# A nanobody against a pyrimidine/purine nucleoside phosphorylase

The starting design is a 118-residue nanobody (VHH) modelled against a pyrimidine/purine nucleoside phosphorylase from Gallionellaceae. All structures and effects on binding described here come from computation, not experiment.

Target sequence: MSDRIDNVSVGKKSNVFFDGKCVSHSVFFPDGSRKTVGVVLPNSKLTFNVGAPELMEITAGSCSVKIAGEAAFNTYAAGSSFKVAENSSFDIHTGADAVDYVCSFG

Starting nanobody: QVQLVESGGGLVQPGGSLRLSCVASGFTSNDAMMNWFRQAPGKEREFVAGVVVIYDKLYYADSVKGRFTVSRDDAKNTVYLQMNSLKPEDTGVYYCKRVDFNTNRPLWGQGTQVTVSS

Predicted complex (target, then binder):
Amino acid sequence: MSDRIDNVSVGKKSNVFFDGKCVSHSVFFPDGSRKTVGVVLPNSKLTFNVGAPELMEITAGSCSVKIAGEAAFNTYAAGSSFKVAENSSFDIHTGADAVDYVCSFG
Amino acid sequence: QVQLVESGGGLVQPGGSLRLSCVASGFTSNDAMMNWFRQAPGKEREFVAGVVVIYDKLYYADSVKGRFTVSRDDAKNTVYLQMNSLKPEDTGVYYCKRVDFNTNRPLWGQGTQVTVSS
Repeated sequence: MSDRIDNVSVGKKSNVFFDGKCVSHSVFFPDGSRKTVGVVLPNSKLTFNVGAPELMEITAGSCSVKIAGEAAFNTYAAGSSFKVAENSSFDIHTGADAVDYVCSFG
Repeated sequence: QVQLVESGGGLVQPGGSLRLSCVASGFTSNDAMMNWFRQAPGKEREFVAGVVVIYDKLYYADSVKGRFTVSRDDAKNTVYLQMNSLKPEDTGVYYCKRVDFNTNRPLWGQGTQVTVSS
């Protein structure tokens, strides 16, 4: 898996959630699409409500995620991903390490 | 109440020009992107051009570069698509799309028909 995204513009304004427990930046592709690249800080238990469908790719660390409608939390480590349906939600729990991610929309 | 209203479509001959407007109402933030898409009969919507509003960063599909220009009038909350050197292949319904970065929820306008025919 590549350690970088090439040929994008990066928004300098950060997206800050949950009093700074999750921070991301928007990246803009030449085809008019957008992703975010971000981090969930250690020892965080967060609930995200999703608008457009999302693909969450974990790029560093490990987290536990429960997607609304699923029975249990599952572990996602670097190189794994999960999808969240339009207008749904997920809980994400981090342990002692921060978790890096790339989020795609649509 | 938030909405997007496109206008400016019509029938034009090849080589002609049209200017589309997308009026955005009810929005309070420039932390967003505004894109034009088009859909020909029997095909999927395709990206045409757009702007990341907060940065005034413009994007164009390869098929329209040099012919189409995106511009803005912030006083009127309007994004324009100037379409020059129109070709039959540009025919379709043109949609305005906005995504606010705080919700990541897309909003689409109703569309405006552009027909390029001799």

Residues are numbered sequentially along each chain, not by an antibody scheme. The nanobody gathers Met33 from CDR1, Val52, Tyr55 and Tyr59 from CDR2, and Phe101 from CDR3 around the target's Phe28, which lies in a strand. Nearby, the binder's Asn35 hydrogen-bonds to the backbone of target Gly32, and framework residue Phe47 rests on target Asp31 and Gly32. Tyr55 also reaches the target loop running from Gly11 to Lys13. In CDR3, Asn104 meets the target's Arg34, Ala52 and Phe105, Arg105 bonds to its Asn87, and Pro106 lies against its Ala52.

Each variant carries one replacement in the nanobody and is compared with the parent, the best design up to that point. A replacement is carried forward only if it improves on the parent.

## Position 105 in CDR3

With R105L, predicted affinity increases. The binder's Arg105 hydrogen-bonds to target Asn87, whereas leucine gives up that bond and settles against the target's loop residues Gly51, Ala52 and Glu86. Elsewhere, the binder's Thr103 gains a backbone-to-backbone hydrogen bond with Ala52, while its Pro106 leaves Ala52 and its Tyr55 loses a bond to the backbone of target Lys12. Glycine and alanine offer little polar side-chain chemistry, so a compact hydrophobic group plausibly suits this patch. The variant becomes the parent.

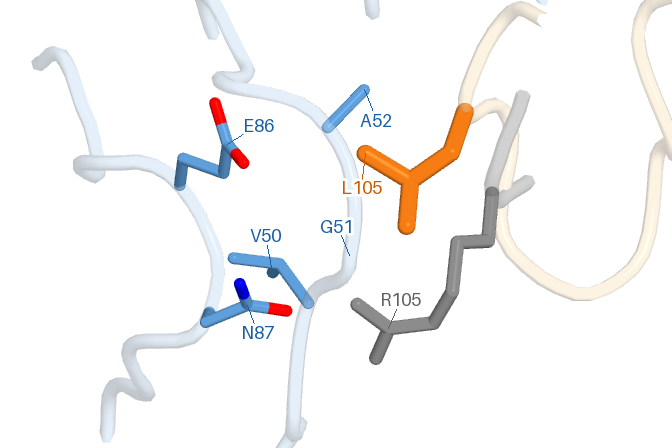
R105L beside target Gly51, Ala52, Glu86 and Asn87, with the old side chain in gray, the new one in orange and target residues in blue. Dashes in these pictures mark polar contacts in a single prediction; only those that persist from model to model count as bonds in the text.

## Positions 53 and 31 in CDR2 and CDR1

V53L is computed to be favorable. Neither valine nor the longer leucine makes a lasting contact with the target from this CDR2 position, so the contacts do not explain the gain. An effect on the shape of the loop is possible but unproven. Leu53 is carried forward.

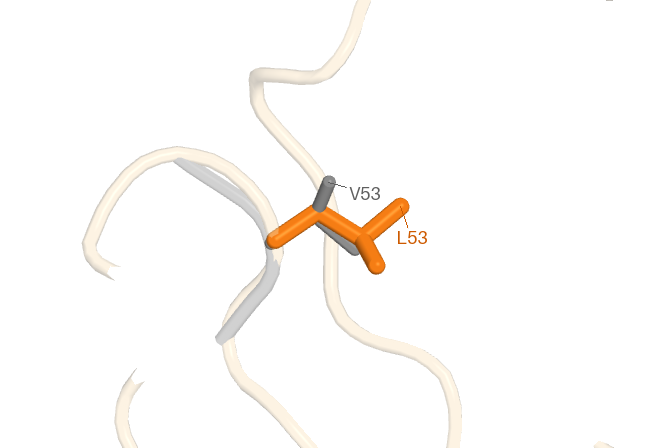
V53L, with no target residue near enough to be drawn.

Predicted affinity is higher after D31E in CDR1. The binder's Asp31 has no stable partner on the target, but Glu31 forms a salt bridge with target Lys13, and the binder's Met33 gains contact with target Ser33. Both acids carry the same charge, so the likely difference is reach: an extra methylene brings the carboxylate within range of the lysine. The parent now contains R105L, V53L and D31E.

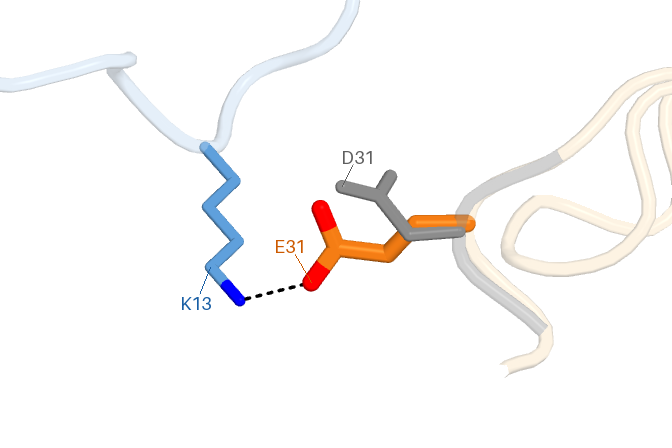
D31E and the target's Lys13.

## CDR3 along the target's Arg34 and Ala52

N104F lowers predicted affinity sharply. In the parent, Asn104 hydrogen-bonds to target Arg34 and lies against target Phe105. With phenylalanine, the complex cannot be placed reliably, so there are no new contacts to interpret. The ring cannot supply the amide's hydrogen bond and may also be too bulky for the site. Asn104 stays.

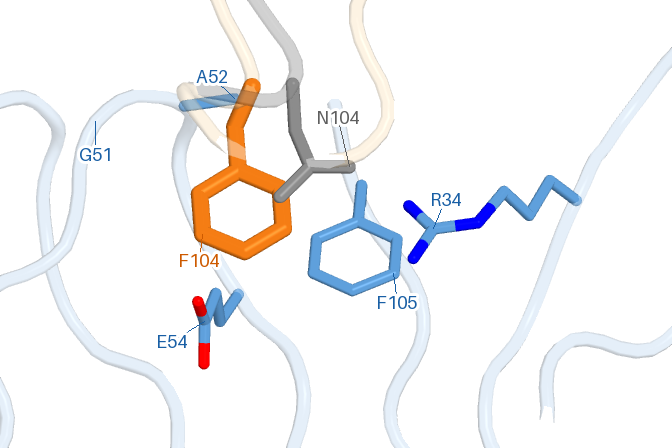
N104F laid onto the parent's pose, near target Arg34, Ala52 and Phe105.

When L105R restores the original arginine, predicted affinity decreases. Like leucine, this arginine lies against target Gly51 and Ala52, and it also forms a salt bridge with Glu86 and a hydrogen bond to Asn87. Richer polar contacts need not make a better design. These bonds may fail to repay the cost of stripping water from a charged group and fixing a flexible side chain in place. The parent keeps Leu105.

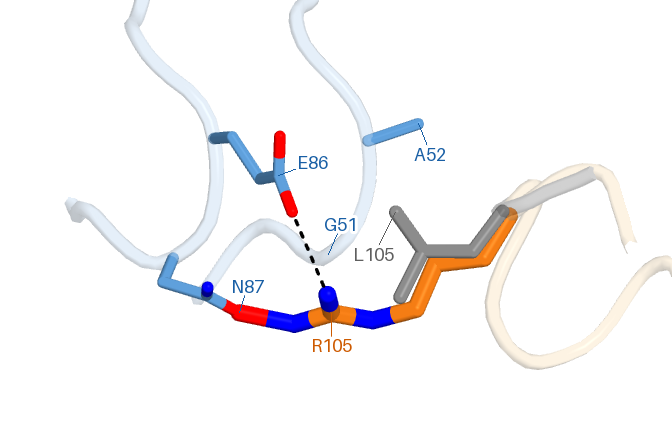
L105R among target Gly51, Ala52, Glu86 and Asn87.

N104D is computed to be unfavorable. Aspartate preserves the binder's contact with target Phe105 and turns the hydrogen bond to Arg34 into a salt bridge, so the contacts alone do not account for the decline. Since the two side chains are almost the same shape, one inference is that a neutral amide is easier than a full charge to shelter beside an aromatic ring. The replacement is dropped.

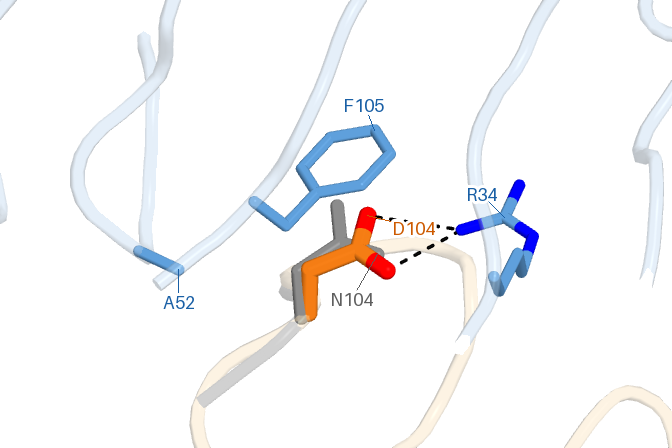
N104D with target Arg34, Ala52 and Phe105.

Predicted affinity is much lower with F101D. The binder's Phe101 lies against both Phe28 and Arg34 of the target. Aspartate still touches Arg34 and forms a salt bridge with it, but no longer reaches Phe28. A broad ring can cover an aromatic neighbor and the flank of an arginine together, and the ion pair appears to be a poor substitute for that packing. Phe101 is retained.

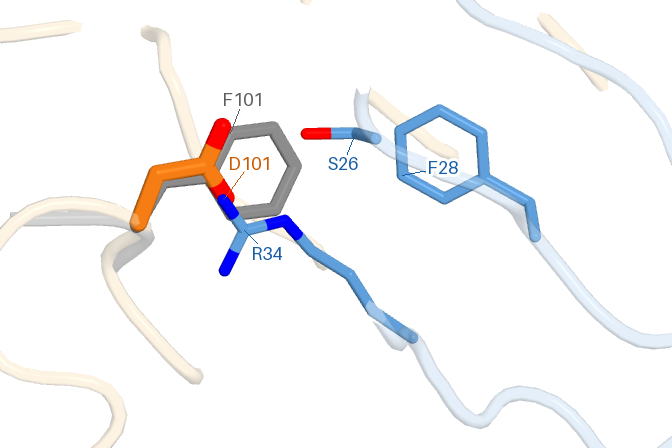
F101D near target Ser26, Phe28 and Arg34.

## Position 31 and the target's Lys13

After E31N, predicted affinity decreases steeply. The salt bridge from the binder's Glu31 to target Lys13 disappears, and asparagine finds no lasting partner. The binder's Met33 also loses contact with target Phe28 and Ser33. Asparagine is both shorter than glutamate and uncharged; taken with the aspartate result, this suggests that the position benefits from length and negative charge together. Glu31 stays in the parent.

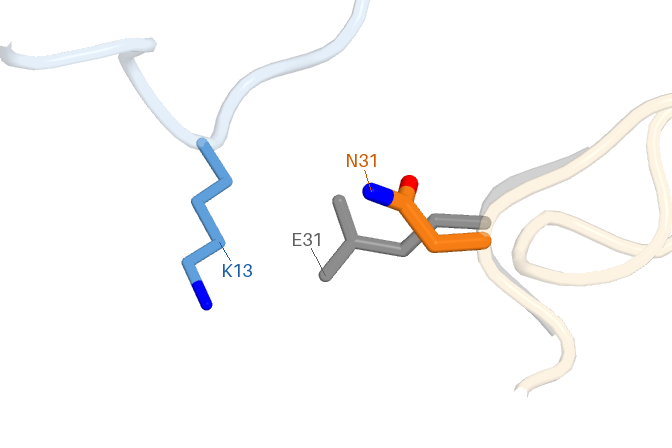
E31N and the target's Lys13.

## Position 59 in CDR2

Y59F leaves predicted affinity essentially unchanged. In the current parent, Tyr59 hydrogen-bonds to target Ser9 and to the backbone of Phe28, while its ring rests on Phe28, Phe29 and Pro30. Phenylalanine keeps the packing and loses the bonds, and the binder's Lys57 gains contact with Ser9. The hydroxyl seems to add little overall, perhaps because its bonds merely replace ones that water would make. With no clear gain, the parent keeps tyrosine.

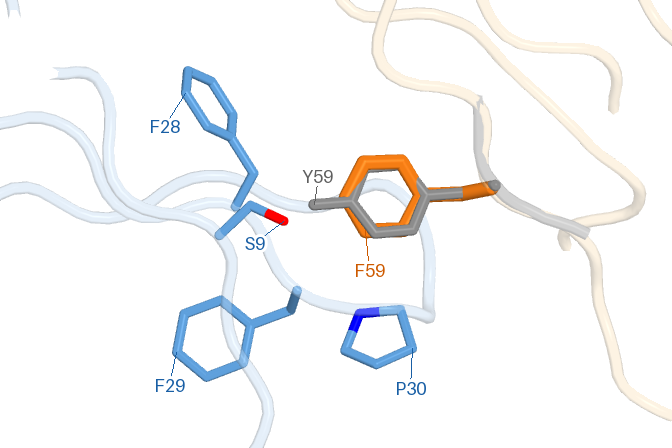
Y59F beside target Ser9, Phe28, Phe29 and Pro30.

## CDR3 at the target's Gly51 and Ala52

L105P is computed to be strongly unfavorable. The parent's leucine fits against target Gly51, Ala52 and Glu86, but the proline variant yields no trustworthy arrangement of the complex. Proline is nonpolar too, yet it is shorter, restricts the backbone and lacks a backbone NH. Next to the existing Pro106, it may force CDR3 into an unsuitable shape. It is not adopted.

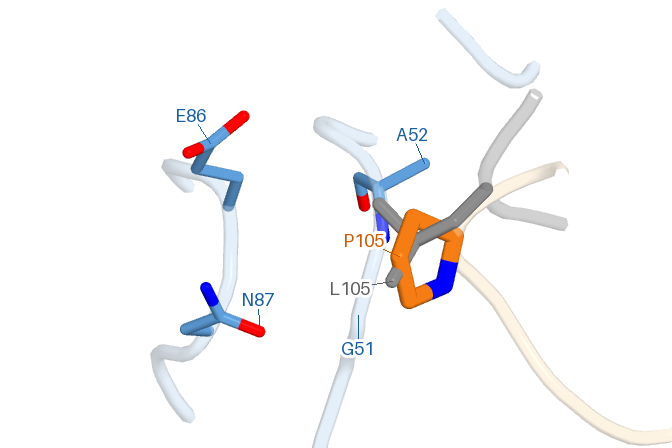
L105P with target Gly51, Ala52, Glu86 and Asn87.

## Positions 55 and 33 around the target's Phe28

With Y55D, predicted affinity is far lower. Tyr55 in CDR2 spans target Gly11 and Phe28, whereas aspartate holds no persistent contact. The losses spread: the binder's Met33 leaves target Ser33, and its Tyr59 no longer bonds to target Ser9 or the Phe28 backbone. A short, charged side chain probably cannot fill the ring's space, and its neighbors may shift as a result. Tyr55 is kept.

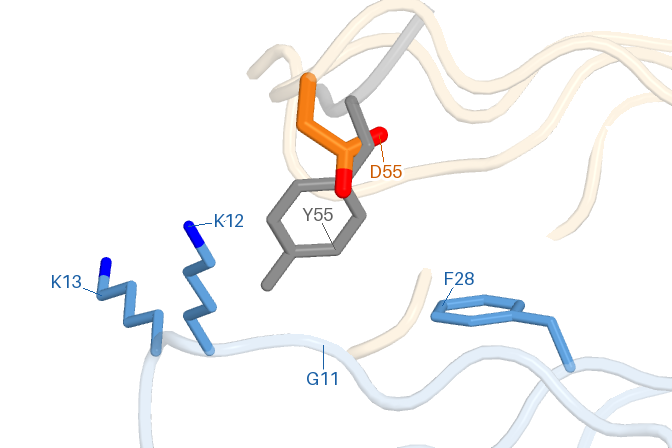
Y55D near target Gly11, Lys12, Lys13 and Phe28.

Y55N also brings a large decrease in predicted affinity. The parent's packing on target Gly11 and Phe28 gives way to a model too uncertain for contacts to be assigned. Asparagine is a neutral counterpart of aspartate, so charge alone is unlikely to explain the previous result, and the missing ring is the common factor. The parent is unchanged.

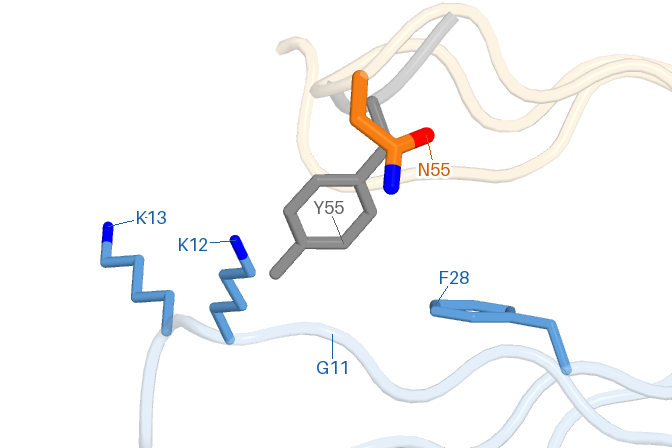
Y55N laid onto the parent's pose, near target Gly11, Lys12, Lys13 and Phe28.

For Y55H, predicted affinity decreases greatly. Histidine keeps tyrosine's contact with target Phe28 but not with Gly11, and the binder's Tyr59 loses its bond to the Phe28 backbone. Aromatic character by itself is apparently insufficient, as this smaller, more polar ring covers only part of the site. Tyrosine remains.

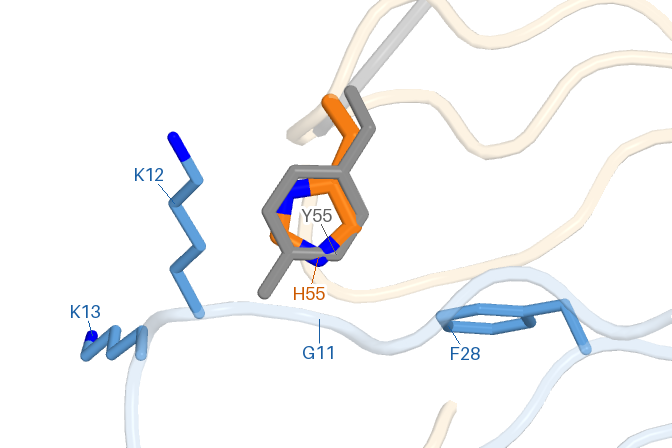
Y55H with target Gly11, Lys12, Lys13 and Phe28.

M33F, in CDR1, is computed to be highly unfavorable. The binder's Met33 lies along target Phe28, Gly32 and Ser33, while phenylalanine loses these contacts and touches Arg34 instead. Both side chains are hydrophobic, which points to shape as the issue: an unbranched, flexible methionine can follow a surface that a rigid ring cannot. The parent retains Met33.

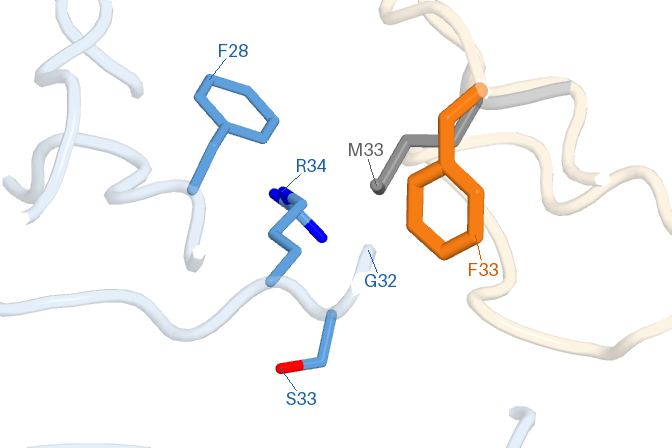
M33F among target Phe28, Gly32, Ser33 and Arg34.

Predicted affinity is markedly lower for Y55E. Glutamate touches target Gly11, as tyrosine does, and hydrogen-bonds to the Lys12 backbone, but it misses Phe28. The binder's Met33 trades target Ser33 for Arg34, and its Tyr59 loses the bond to the Phe28 backbone. Histidine keeps one side of tyrosine's contact and glutamate the other, which suggests that the position needs a side chain broad enough for both. Tyr55 stays.

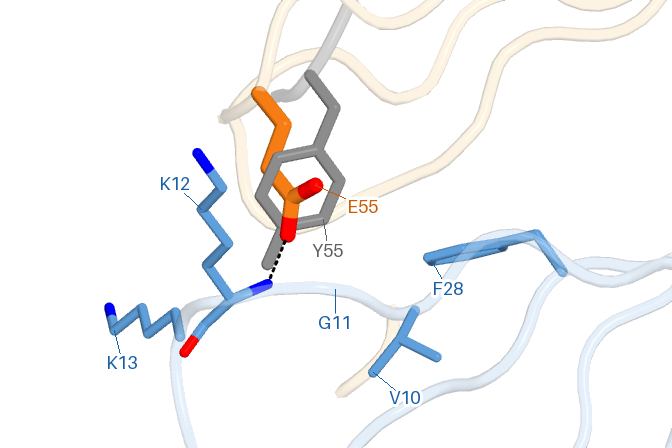
Y55E beside target Val10, Gly11, Lys12, Lys13 and Phe28.

## Positions 105 and 104 in CDR3

L105E causes a large drop in predicted affinity. Where leucine nestles against target Gly51, Ala52 and Glu86, glutamate only grazes Gly51, Ala52 and Asn87. Farther off, the binder's Met33 loses target Ser33 and its Tyr59 loses the bond to the Phe28 backbone. Repulsion from Glu86, added to the loss of nonpolar packing, could explain why this charge fares worse than arginine's. Leu105 is retained.

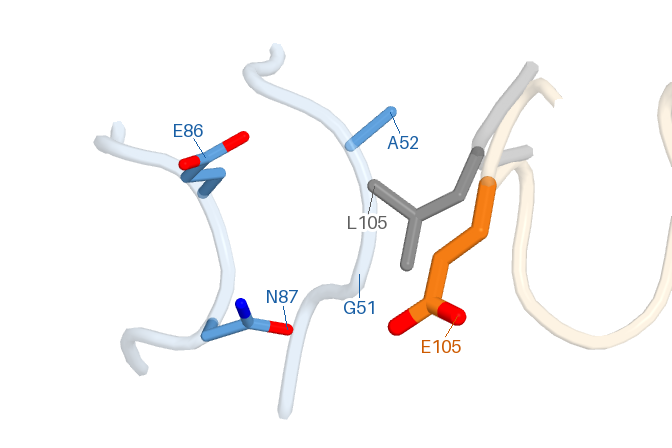
L105E near target Gly51, Ala52, Glu86 and Asn87.

With N104V, predicted affinity is much lower. No dependable model of the complex emerges to compare with the parent, where Asn104 engages target Arg34 and Phe105. Valine is close to asparagine in size, so bulk alone is an unlikely explanation for the losses at this position. Like phenylalanine, it has no side-chain group to bond with Arg34, and its branching near the backbone may also disturb the loop. Asn104 is kept.

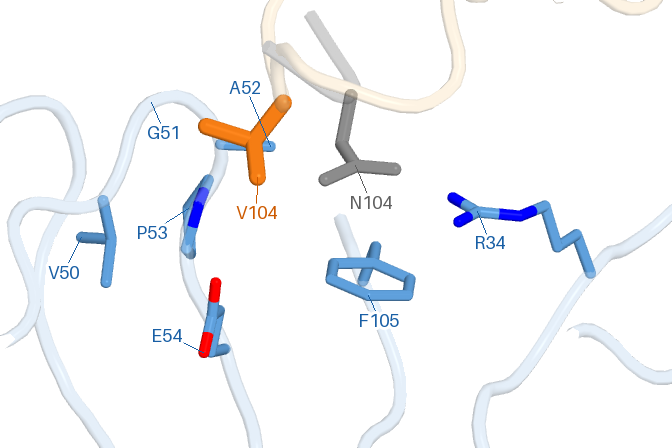
N104V laid onto the parent's pose, near target Arg34, Gly51, Ala52 and Phe105.

## Backbone contacts from positions 35 and 103

N35I, in CDR1, is computed to be unfavorable. The binder's Asn35 hydrogen-bonds to the backbone of target Gly32, which isoleucine only brushes, although the binder's Tyr59 gains contact with that glycine. A glycine offers mainly its polar backbone, so an amide is probably a better partner than a hydrocarbon. The parent keeps Asn35.

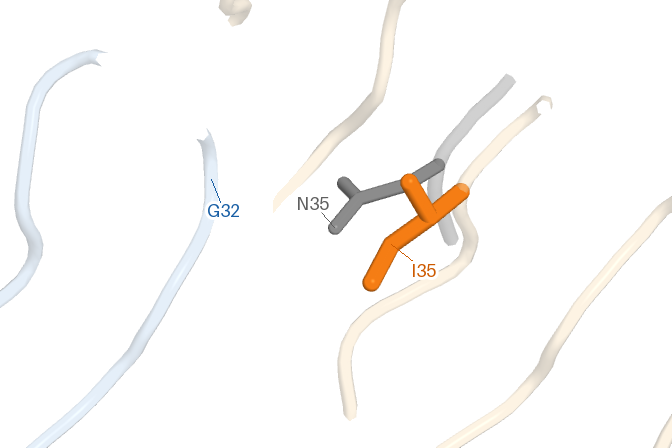
N35I and the target's Gly32.

Predicted affinity is about the same with T103N. At this CDR3 position, threonine and asparagine make the same backbone-to-backbone hydrogen bond with target Ala52. Because the bond involves no side-chain atoms, it plausibly tolerates an exchange between small polar residues. Thr103 stays.

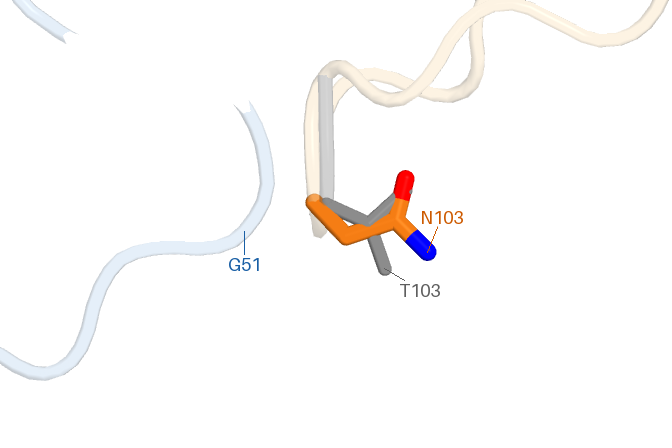
T103N near the target's Gly51.

## The complex as a whole

The best design carries D31E, V53L and R105L. Its predicted affinity is far higher than that of the starting nanobody, and its interface is modelled with confidence, though whether it really binds is unknown.

Final nanobody: QVQLVESGGGLVQPGGSLRLSCVASGFTSNEAMMNWFRQAPGKEREFVAGVVLIYDKLYYADSVKGRFTVSRDDAKNTVYLQMNSLKPEDTGVYYCKRVDFNTNLPLWGQGTQVTVSS

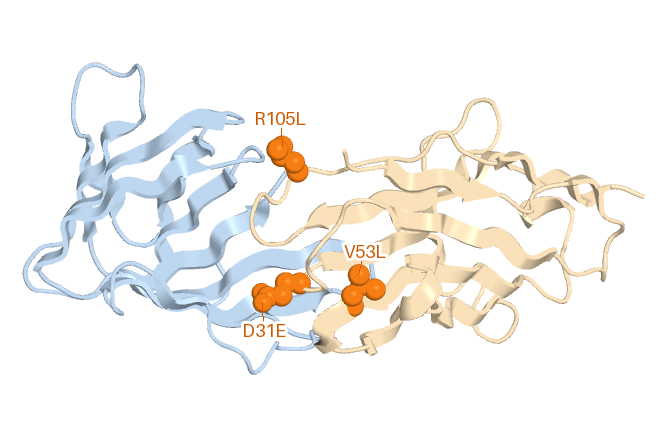
The final complex, with the target in pale blue, the nanobody in pale orange and the side chains that differ from the start as orange spheres.

## What the target asks of a binder

The predictions favor a well-fitted hydrophobic cover over the target's Phe28. On the binder, this means flexible methionine at 33, a large ring at 55 that also reaches target Gly11, and phenylalanine at 101 spanning to target Arg34. Tyrosine and phenylalanine serve about equally at 59. Against the target's Gly51 and Ala52, the preferred residue is leucine at 105, accompanied by a backbone bond from position 103, where threonine or asparagine will do. Leucine is also favored at 53, for reasons the contacts do not reveal.

The favored polar contacts are specific: glutamate at 31 reaching target Lys13, asparagine at 35 on the Gly32 backbone, and neutral asparagine at 104 between target Arg34 and Phe105.

The predictions argue against smaller polar or acidic residues at 55, a rigid ring at 33, a shorter side chain at 31, hydrophobic substitutes for the asparagines at 35 and 104, and proline or charge at 105. They also discourage adding salt bridges for their own sake. Those made from positions 101, 104 and 105 all come with lower predicted affinity, while the one to Lys13 is favorable and arises from a position that had no contact to give up.